# An antibody Fv against a ribosome-associated heat shock protein

The binder covered a surface where a few strands exposed hydrophobic side chains among loops rich in arginine and histidine. That surface belongs to a Sphingomonadales ribosome-associated heat shock protein implicated in recycling the 50S subunit, and the sequence used may be one domain of it.

Target sequence: MRLDRLLVYLRLARTRSRACAFIEEGHIRLNGRHVRRAKEEIGIGDILVLPWGDGVRIIEILSLPDRRGPPGMARSHYRELDRSAQSAIAPNQTDD

Starting Fv: VH: EVQLLESGGGLVQPGGSLRLSCAASGFTSSLYGMNWVRQAPGKGLEWVSSIFKSGGSTYYADSVKGRFTISRDNSKNTLYLQMNSLRAEDTAVYYCAGGDTAGFMDVWGQGTTVTVSS VL: DIQMTQSPSSLSASVGDRVTITCRSSQRVLIWLNWYQQKPGKAPKLLIFVASNLHSGVPSRFRGSGSETDFTLTISGLQPEDSATYYCQQDFSDPYTFGGGTKVEIK

The predicted pose of the binder on its target:
Amino acid sequence: MRLDRLLVYLRLARTRSRACAFIEEGHIRLNGRHVRRAKEEIGIGDILVLPWGDGVRIIEILSLPDRRGPPGMARSHYRELDRSAQSAIAPNQTDD
Amino acid sequence: EVQLLESGGGLVQPGGSLRLSCAASGFTSSLYGMNWVRQAPGKGLEWVSSIFKSGGSTYYADSVKGRFTISRDNSKNTLYLQMNSLRAEDTAVYYCAGGDTAGFMDVWGQGTTVTVSS
Amino acid sequence: DIQMTQSPSSLSASVGDRVTITCRSSQRVLIWLNWYQQKPGKAPKLLIFVASNLHSGVPSRFRGSGSETDFTLTISGLQPEDSATYYCQQDFSDPYTFGGGTKVEIK
């Protein structure tokens, strides 16, 4: 399915227009490569790396959504892959 | 825990060939990018080649295009670099490097030395 | 190709000092810049990924910052074990080029 539509359906972008802009600027990494086409094909087992807050999210696609559903349904289509992102700050930080 | 071990380095004459191997142990199917990075004696790091899990997409530094071929055998958890038409400037320590989930170079092997000399 | 220029090429500092290493790319790499540490005779070690994210097990005295074309690595409270060569590397666009390195020496 198209990457721009997937981002909207998974609630990783609010609108198709924002998703397209984000992809075309090269913010998204698909299977280790930066992609720049909003219509980039994405499928089950693909890995996305995307900026999120001051870190990154790494997600594996488990199934393809057919619509923008509730947050719980959106999360059922992917899993988070563990990678602790940590800014170099503050001596009192907790180990992750 | 992923560990990487390179082998196949040695002394070779200009124009010769070598095949480097990088064996992964603890390697999971979630590794999505594997790389060769080299370092000439007393010099900095130079990216050589990358291969990505999905689709077998391969990328090469201009200095090695047409001479080097990266490949992987997922059934053996092994990365390869076939080096043909070797030149003196290819003399370096060759590292394999890769990520456990996202293709960053967070796991490195110890390196194998290639010397190209007459 | 995107060229990565590190500055300085070398520096000497005392234990406890704050040191700053800069990396400039010839084209925009957004936030897609990594930092590595390499000690003599050893493989490189990932320190920071995506400009500012500490890799697992890296001490909190290391900090990365910057975006677009201008990036810095800061070591606050330099320790003897930080004596090494540091490399930046962009992984935004192939070829995934490294900077020329910055050698950090104690004293």

All structures and outcomes here were computed, and none was checked by experiment. Heavy and light chain residues carry the prefixes H: and L:, and unprefixed residues belong to the target. Numbering is sequential along each chain and follows no antibody scheme.

## CDR-H3 and the light chain rim

The first variant, H:T101V in CDR-H3, increased predicted affinity. The threonine had rested against Leu81, whereas the valine lay on Ile58, and replacing a hydroxyl with a methyl probably suited that hydrophobic strand. The pose shifted, and the backbone hydrogen bond to Arg29 passed from H:Gly103 to H:Ala102. H:Phe104 also reached Arg83, and L:Trp32 reached Val56. This variant became the running best.

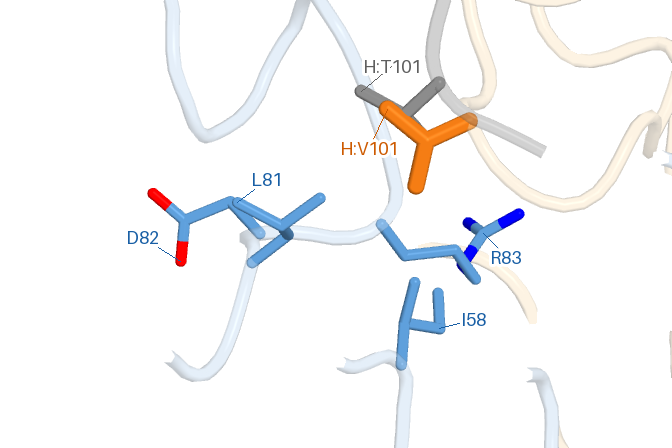
H:T101V with Ile58, Leu81, Asp82 and Arg83, showing the old side chain in gray, the new one in orange and target residues in blue. Here and below, any dashes link polar atoms that lie close in one sampled model; the text counts only contacts that most of the models share.

Combining L:L30V, L:N53Q and L:F92Y, one in each light chain CDR, left predicted affinity essentially unchanged. The smaller L:Val30 still touched His27, while L:Gln53 kept the hydrogen bond to the Asp54 backbone and added contact with Gly55. L:Tyr92 stayed against Gly26 and Arg36 and gave up His34, but hydrogen bonded to the Glu25 backbone and, through its own backbone, to Arg36. The extra bonds brought no net benefit, and the running best stood.

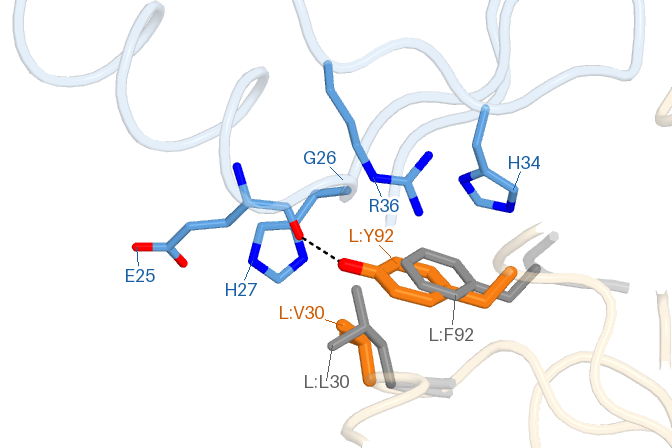
L:F92Y and L:L30V with Glu25, Gly26, His27, His34 and Arg36.

H:F104Y, back in CDR-H3, was expected to reduce affinity. The phenylalanine had lain against Arg83, but the tyrosine found no stable partner, perhaps because its hydroxyl was hard to accommodate. In the shifted pose H:Tyr32 and H:Val101 met Ile47, while H:Ala102 left Ile58 and L:Asn53 lost its bond to Asp54. The substitution was dropped.

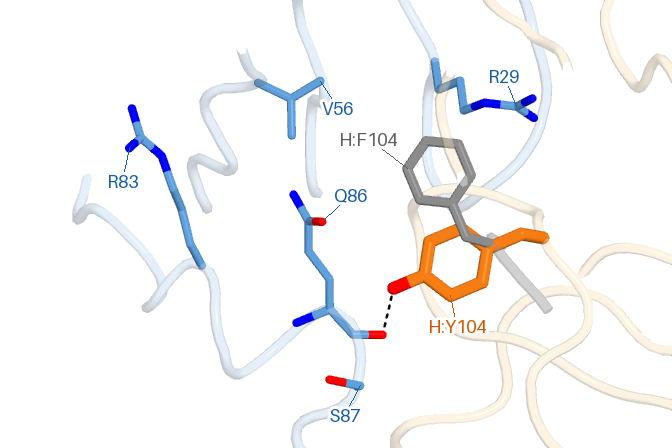
H:F104Y with Arg29, Val56, Arg83, Gln86 and Ser87.

Predicted affinity decreased when H:V101I and H:A102T were paired with L:D94T in CDR-L3. H:Ile101 sat on Leu81 instead of Ile58, and H:Thr102 touched Val49 and Ile58 without the backbone bond to Arg29. L:Thr94 could not replace the aspartate's salt bridge to Arg33, and the one between H:Asp100 and Arg83 went too. Losing these charge pairs plausibly outweighed new contacts from H:Tyr32 and L:Trp32, though no single substitution could be blamed. None was kept.

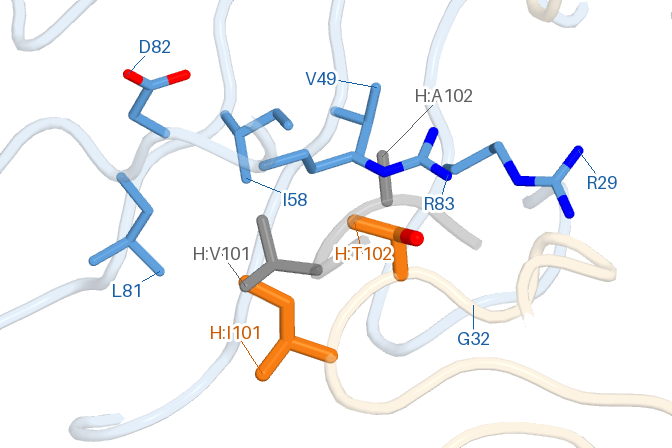
H:A102T and H:V101I with Arg29, Gly32, Val49, Ile58, Leu81, Asp82 and Arg83.

## The light chain over Arg29 and the strands

With L:D91N in CDR-L3, predicted affinity fell sharply. The aspartate had formed a salt bridge with Arg29, whereas asparagine, similar in shape but neutral, made only a backbone hydrogen bond to it. The pose moved, parting H:Tyr59 from Arg33, H:Ala102 from Ile58 and L:Trp32 from Pro51. So large a response suggested that the charge helped position the whole Fv, and the aspartate stayed.

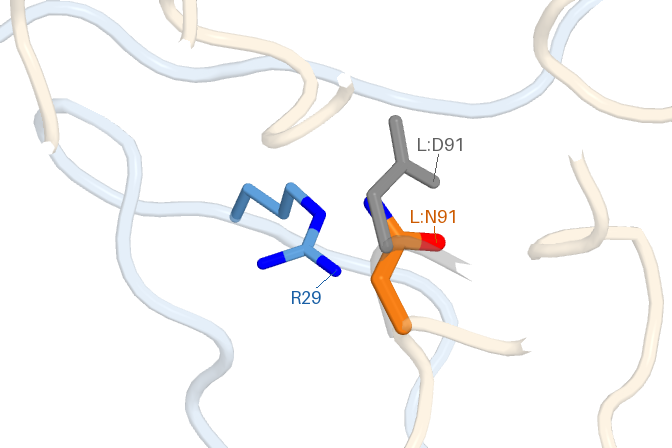
L:D91N with Arg29.

L:V50Y in CDR-L2 was expected to reduce affinity greatly. Both residues touched Val56, so the ring gained no new partner. Its bulk probably forced the accompanying change of pose, which brought H:Val101 to Ile47 but broke the contacts of H:Ala102 with Ile58 and L:Asn53 with Asp54. Valine was retained.

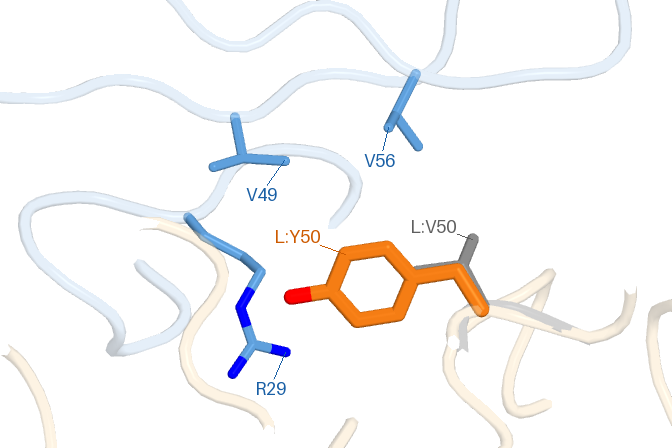
L:V50Y with Arg29, Val49 and Val56, the old binder laid onto the new pose.

The next variant combined L:F49E, L:S52E and L:D94N, and predicted affinity decreased steeply. Previously the framework residue L:Phe49 had lain against Arg83, L:Ser52 had grazed Asp54, and L:Asp94 had paired with Arg33. The variant could not be placed reliably on the target, so its contacts were unknown. Losing a ring, putting an acid near Asp54 and neutralizing a salt bridge partner could each have contributed. All three were discarded.

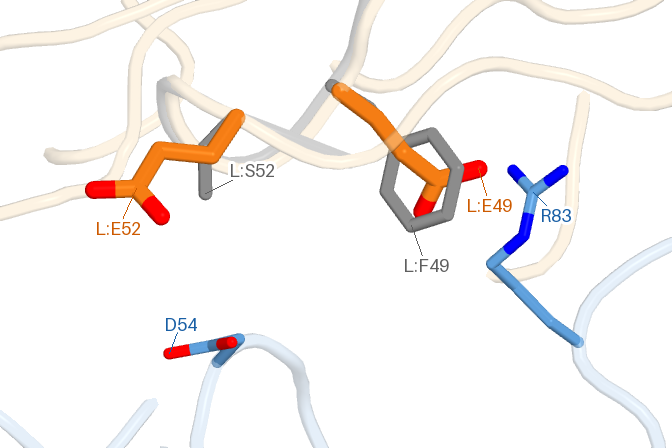
L:F49E and L:S52E with Asp54 and Arg83, the variant laid onto the earlier design's pose.

L:D91P brought a large decrease in predicted affinity and was not adopted. Like asparagine, proline offered Arg29 a backbone hydrogen bond in place of the salt bridge. H:Ala102 came away from Ile58 and H:Phe104 from Arg83. Proline may also have constrained the loop, but the missing charge was the common thread.

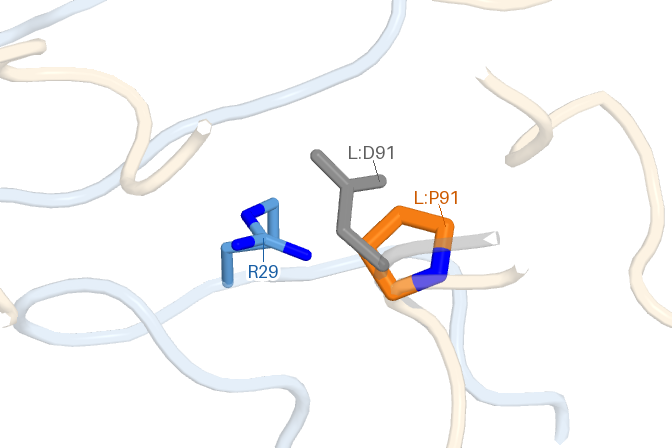
L:D91P with Arg29.

In CDR-L1, L:I31L was expected to reduce affinity. Leucine touched Pro51 just as isoleucine had, so the local contact explained little. The pose shifted, however, bringing H:Tyr32 to Asn31 and Ile47 and taking L:Trp32 off Val56. The β-branched isoleucine may have supported the neighboring tryptophan better, and it was kept.

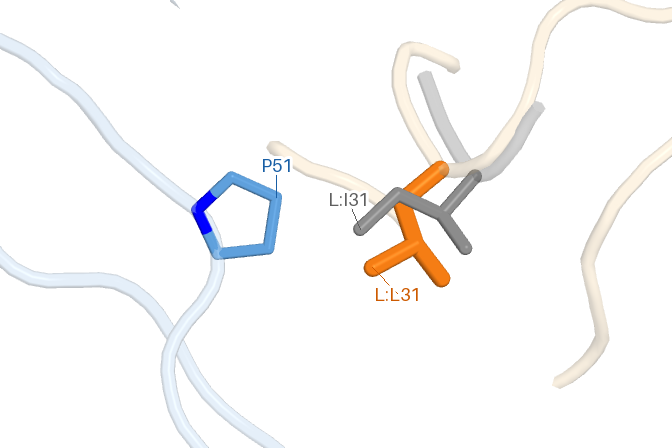
L:I31L with Pro51.

Predicted affinity dropped markedly with L:D91L. Again only a backbone bond to Arg29 remained, and the hydrophobic side chain offered nothing to balance the arginine's charge. As the Fv moved, H:Tyr32 and H:Val101 met Ile47, but L:Trp32 lost Pro51 and Val56, and L:Asn53 lost Asp54. The running best stayed as it was.

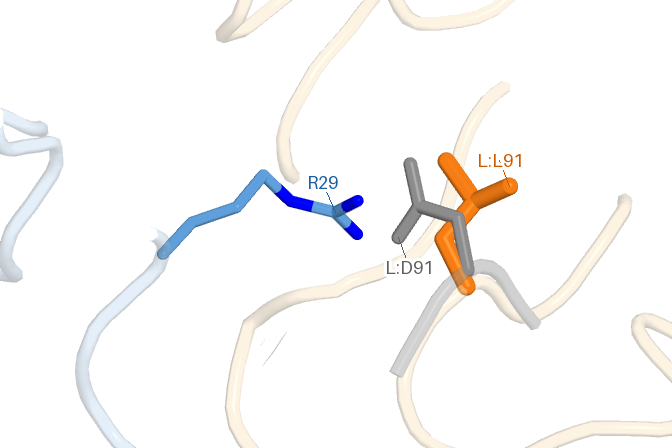
L:D91L with Arg29.

Reversing the charge with L:D91R decreased predicted affinity, although less than the neutral replacements had. The salt bridge gave way to two positive charges close together, and H:Ala102, H:Phe104 and L:Asn53 lost their contacts with Ile58, Arg83 and Asp54, respectively. L:Arg91 did make backbone hydrogen bonds to Arg29 and His34, and L:Trp32 gained a hydrogen bond to His34, which may have softened the loss. Aspartate again remained.

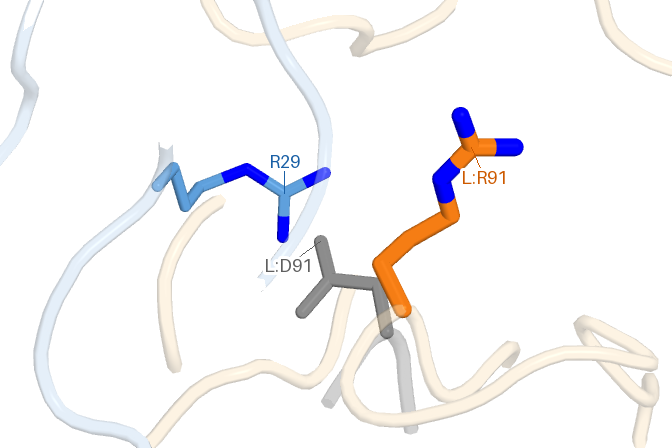
L:D91R with Arg29.

L:W32L in CDR-L1 was expected to reduce affinity severely. The tryptophan had spanned Arg29, His34, Val49, Pro51 and Val56, linking the basic loop to the hydrophobic strands. With leucine, no trustworthy pose emerged. Presumably the smaller side chain could not cover the same ground as the broad indole, and the substitution was rejected.

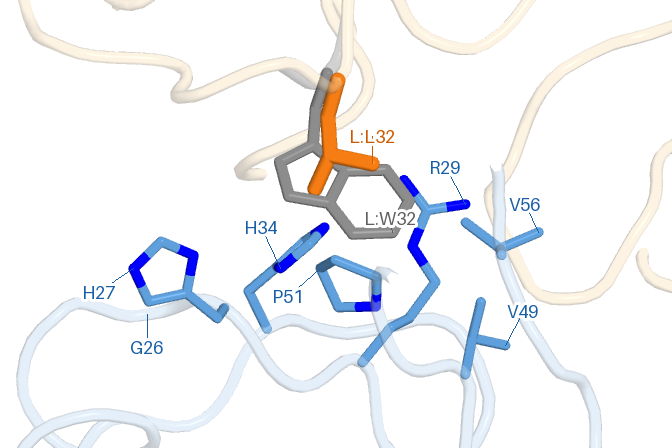
L:W32L with Gly26, His27, Arg29, His34, Val49, Pro51 and Val56, the variant laid onto the earlier design's pose.

## CDR-L2 and the Asp54 loop

L:N53Q, now tried alone, increased predicted affinity. Glutamine preserved the hydrogen bond to the Asp54 backbone and also settled against Gly55, probably thanks to the reach of its extra methylene. Since the earlier combination containing it had been neutral, L:L30V, L:F92Y or both may have masked the gain. L:N53Q joined H:T101V in the running best.

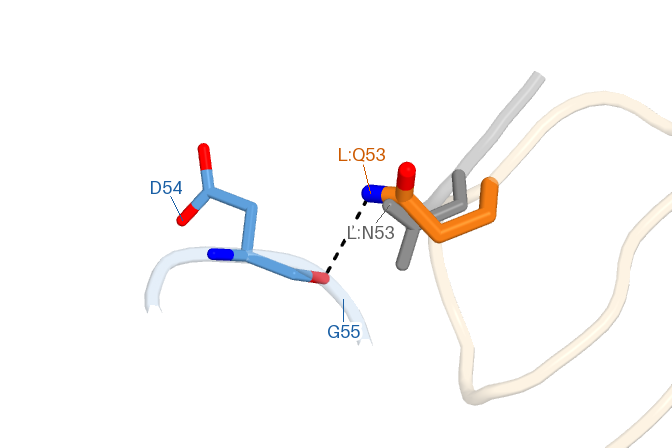
L:N53Q with Asp54 and Gly55.

Lengthening that side chain further with L:Q53R decreased predicted affinity. The arginine lost both the Asp54 bond and the Gly55 contact, and merely brushed Val56, Ile58, Asp82 and Arg83. The pose shifted, and L:Trp32 left Val56. A neutral amide seemed to fit this loop better than a long cation, so glutamine stayed.

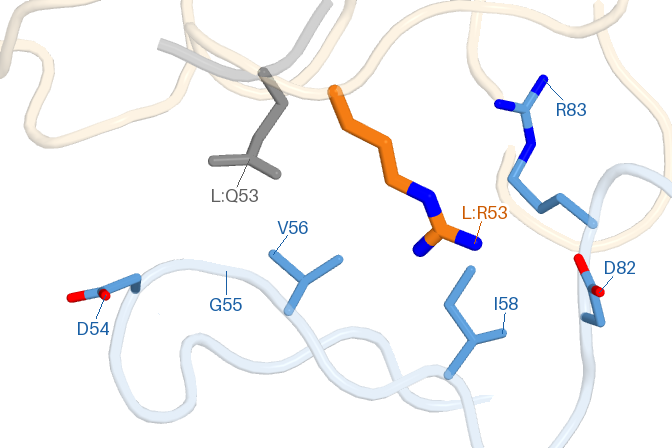
L:Q53R with Asp54, Gly55, Val56, Ile58, Asp82 and Arg83.

## The heavy chain loops and Arg83

Together, H:Y32F in CDR-H1, H:F52Y in CDR-H2 and L:H55N in CDR-L2 were expected to enhance affinity. H:Tyr32 had touched Ile47, whereas the phenylalanine had no lasting contact. H:Tyr52 lay against Gly32 and Arg33 as its predecessor had, and L:Asn55 preserved the histidine's hydrogen bond to Arg83. These contacts did not account for the gain, nor could any one substitution be credited. All three entered the running best.

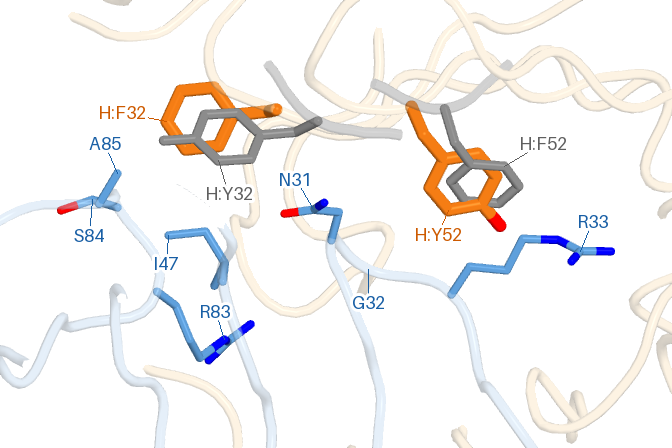
H:F52Y and H:Y32F with Asn31, Gly32, Arg33, Ile47, Arg83, Ser84 and Ala85.

H:S29D, H:A102T and the reversion L:N55H, made as a set, decreased predicted affinity. Position H:29 in CDR-H1 made no stable target contact before or after. H:Thr102 kept the alanine's interactions with Arg29, Val49 and Ile58 and added packing and a hydrogen bond with Arg83. The pose shifted, giving new hydrogen bonds from H:Val101 to Gly32 and from L:Tyr96 to Arg33. However, L:His55 only skimmed Arg83 where asparagine had bonded to it, and H:Asp100 and H:Val101 no longer lay against that arginine. The rearrangement around Arg83 may have cost more than it gained, and the set was dropped.

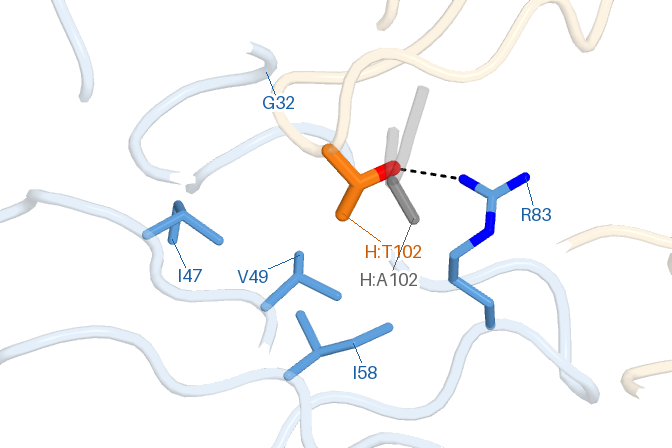
H:A102T with Gly32, Ile47, Val49, Ile58 and Arg83.

## The whole interface

The best design overall carried H:Y32F, H:F52Y, H:T101V, L:N53Q and L:H55N. Its interface was modelled with confidence, and its predicted affinity was far higher than that of the starting Fv.

Final Fv: VH: EVQLLESGGGLVQPGGSLRLSCAASGFTSSLFGMNWVRQAPGKGLEWVSSIYKSGGSTYYADSVKGRFTISRDNSKNTLYLQMNSLRAEDTAVYYCAGGDVAGFMDVWGQGTTVTVSS VL: DIQMTQSPSSLSASVGDRVTITCRSSQRVLIWLNWYQQKPGKAPKLLIFVASQLNSGVPSRFRGSGSETDFTLTISGLQPEDSATYYCQQDFSDPYTFGGGTKVEIK

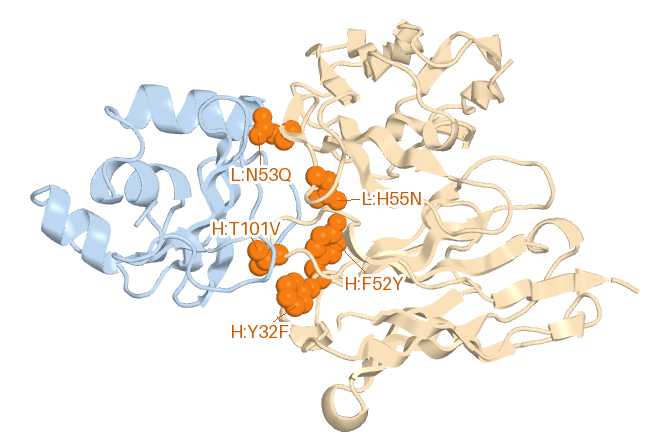
The final complex, with the target in pale blue, the binder in pale orange and side chains that differ from the start as orange spheres.

The predictions favored a binder that met the target's arginines with acids and aromatic rings. The clearest preferences were for aspartate at L:91, paired with Arg29, and tryptophan at L:32, reaching from Arg29 and His34 to Pro51 and Val56. In the final model, Arg83 was held by H:Asp100, H:Asp106, L:Phe49 and L:Asn55, and Arg33 by L:Asp94, H:Tyr52 and H:Tyr59, although none of those binder residues was tested alone.

Over the strands, the predictions favored compact hydrophobic side chains: valine at H:101 against Ile47 and Ile58, valine at L:50 near Val56, and isoleucine at L:31 against Pro51. Alanine at H:102 also persisted, though threonine was tried only in combinations. At L:53, glutamine best suited the backbone of Asp54 and Gly55.

The changes to avoid, by the same predictions, were removing the charge at L:91, shrinking L:Trp32, putting a bulky ring at L:50, adding a hydroxyl to H:Phe104 and placing arginine at L:53. New peripheral contacts generally did not make up for disturbing those around Arg29, Arg83 and the strands.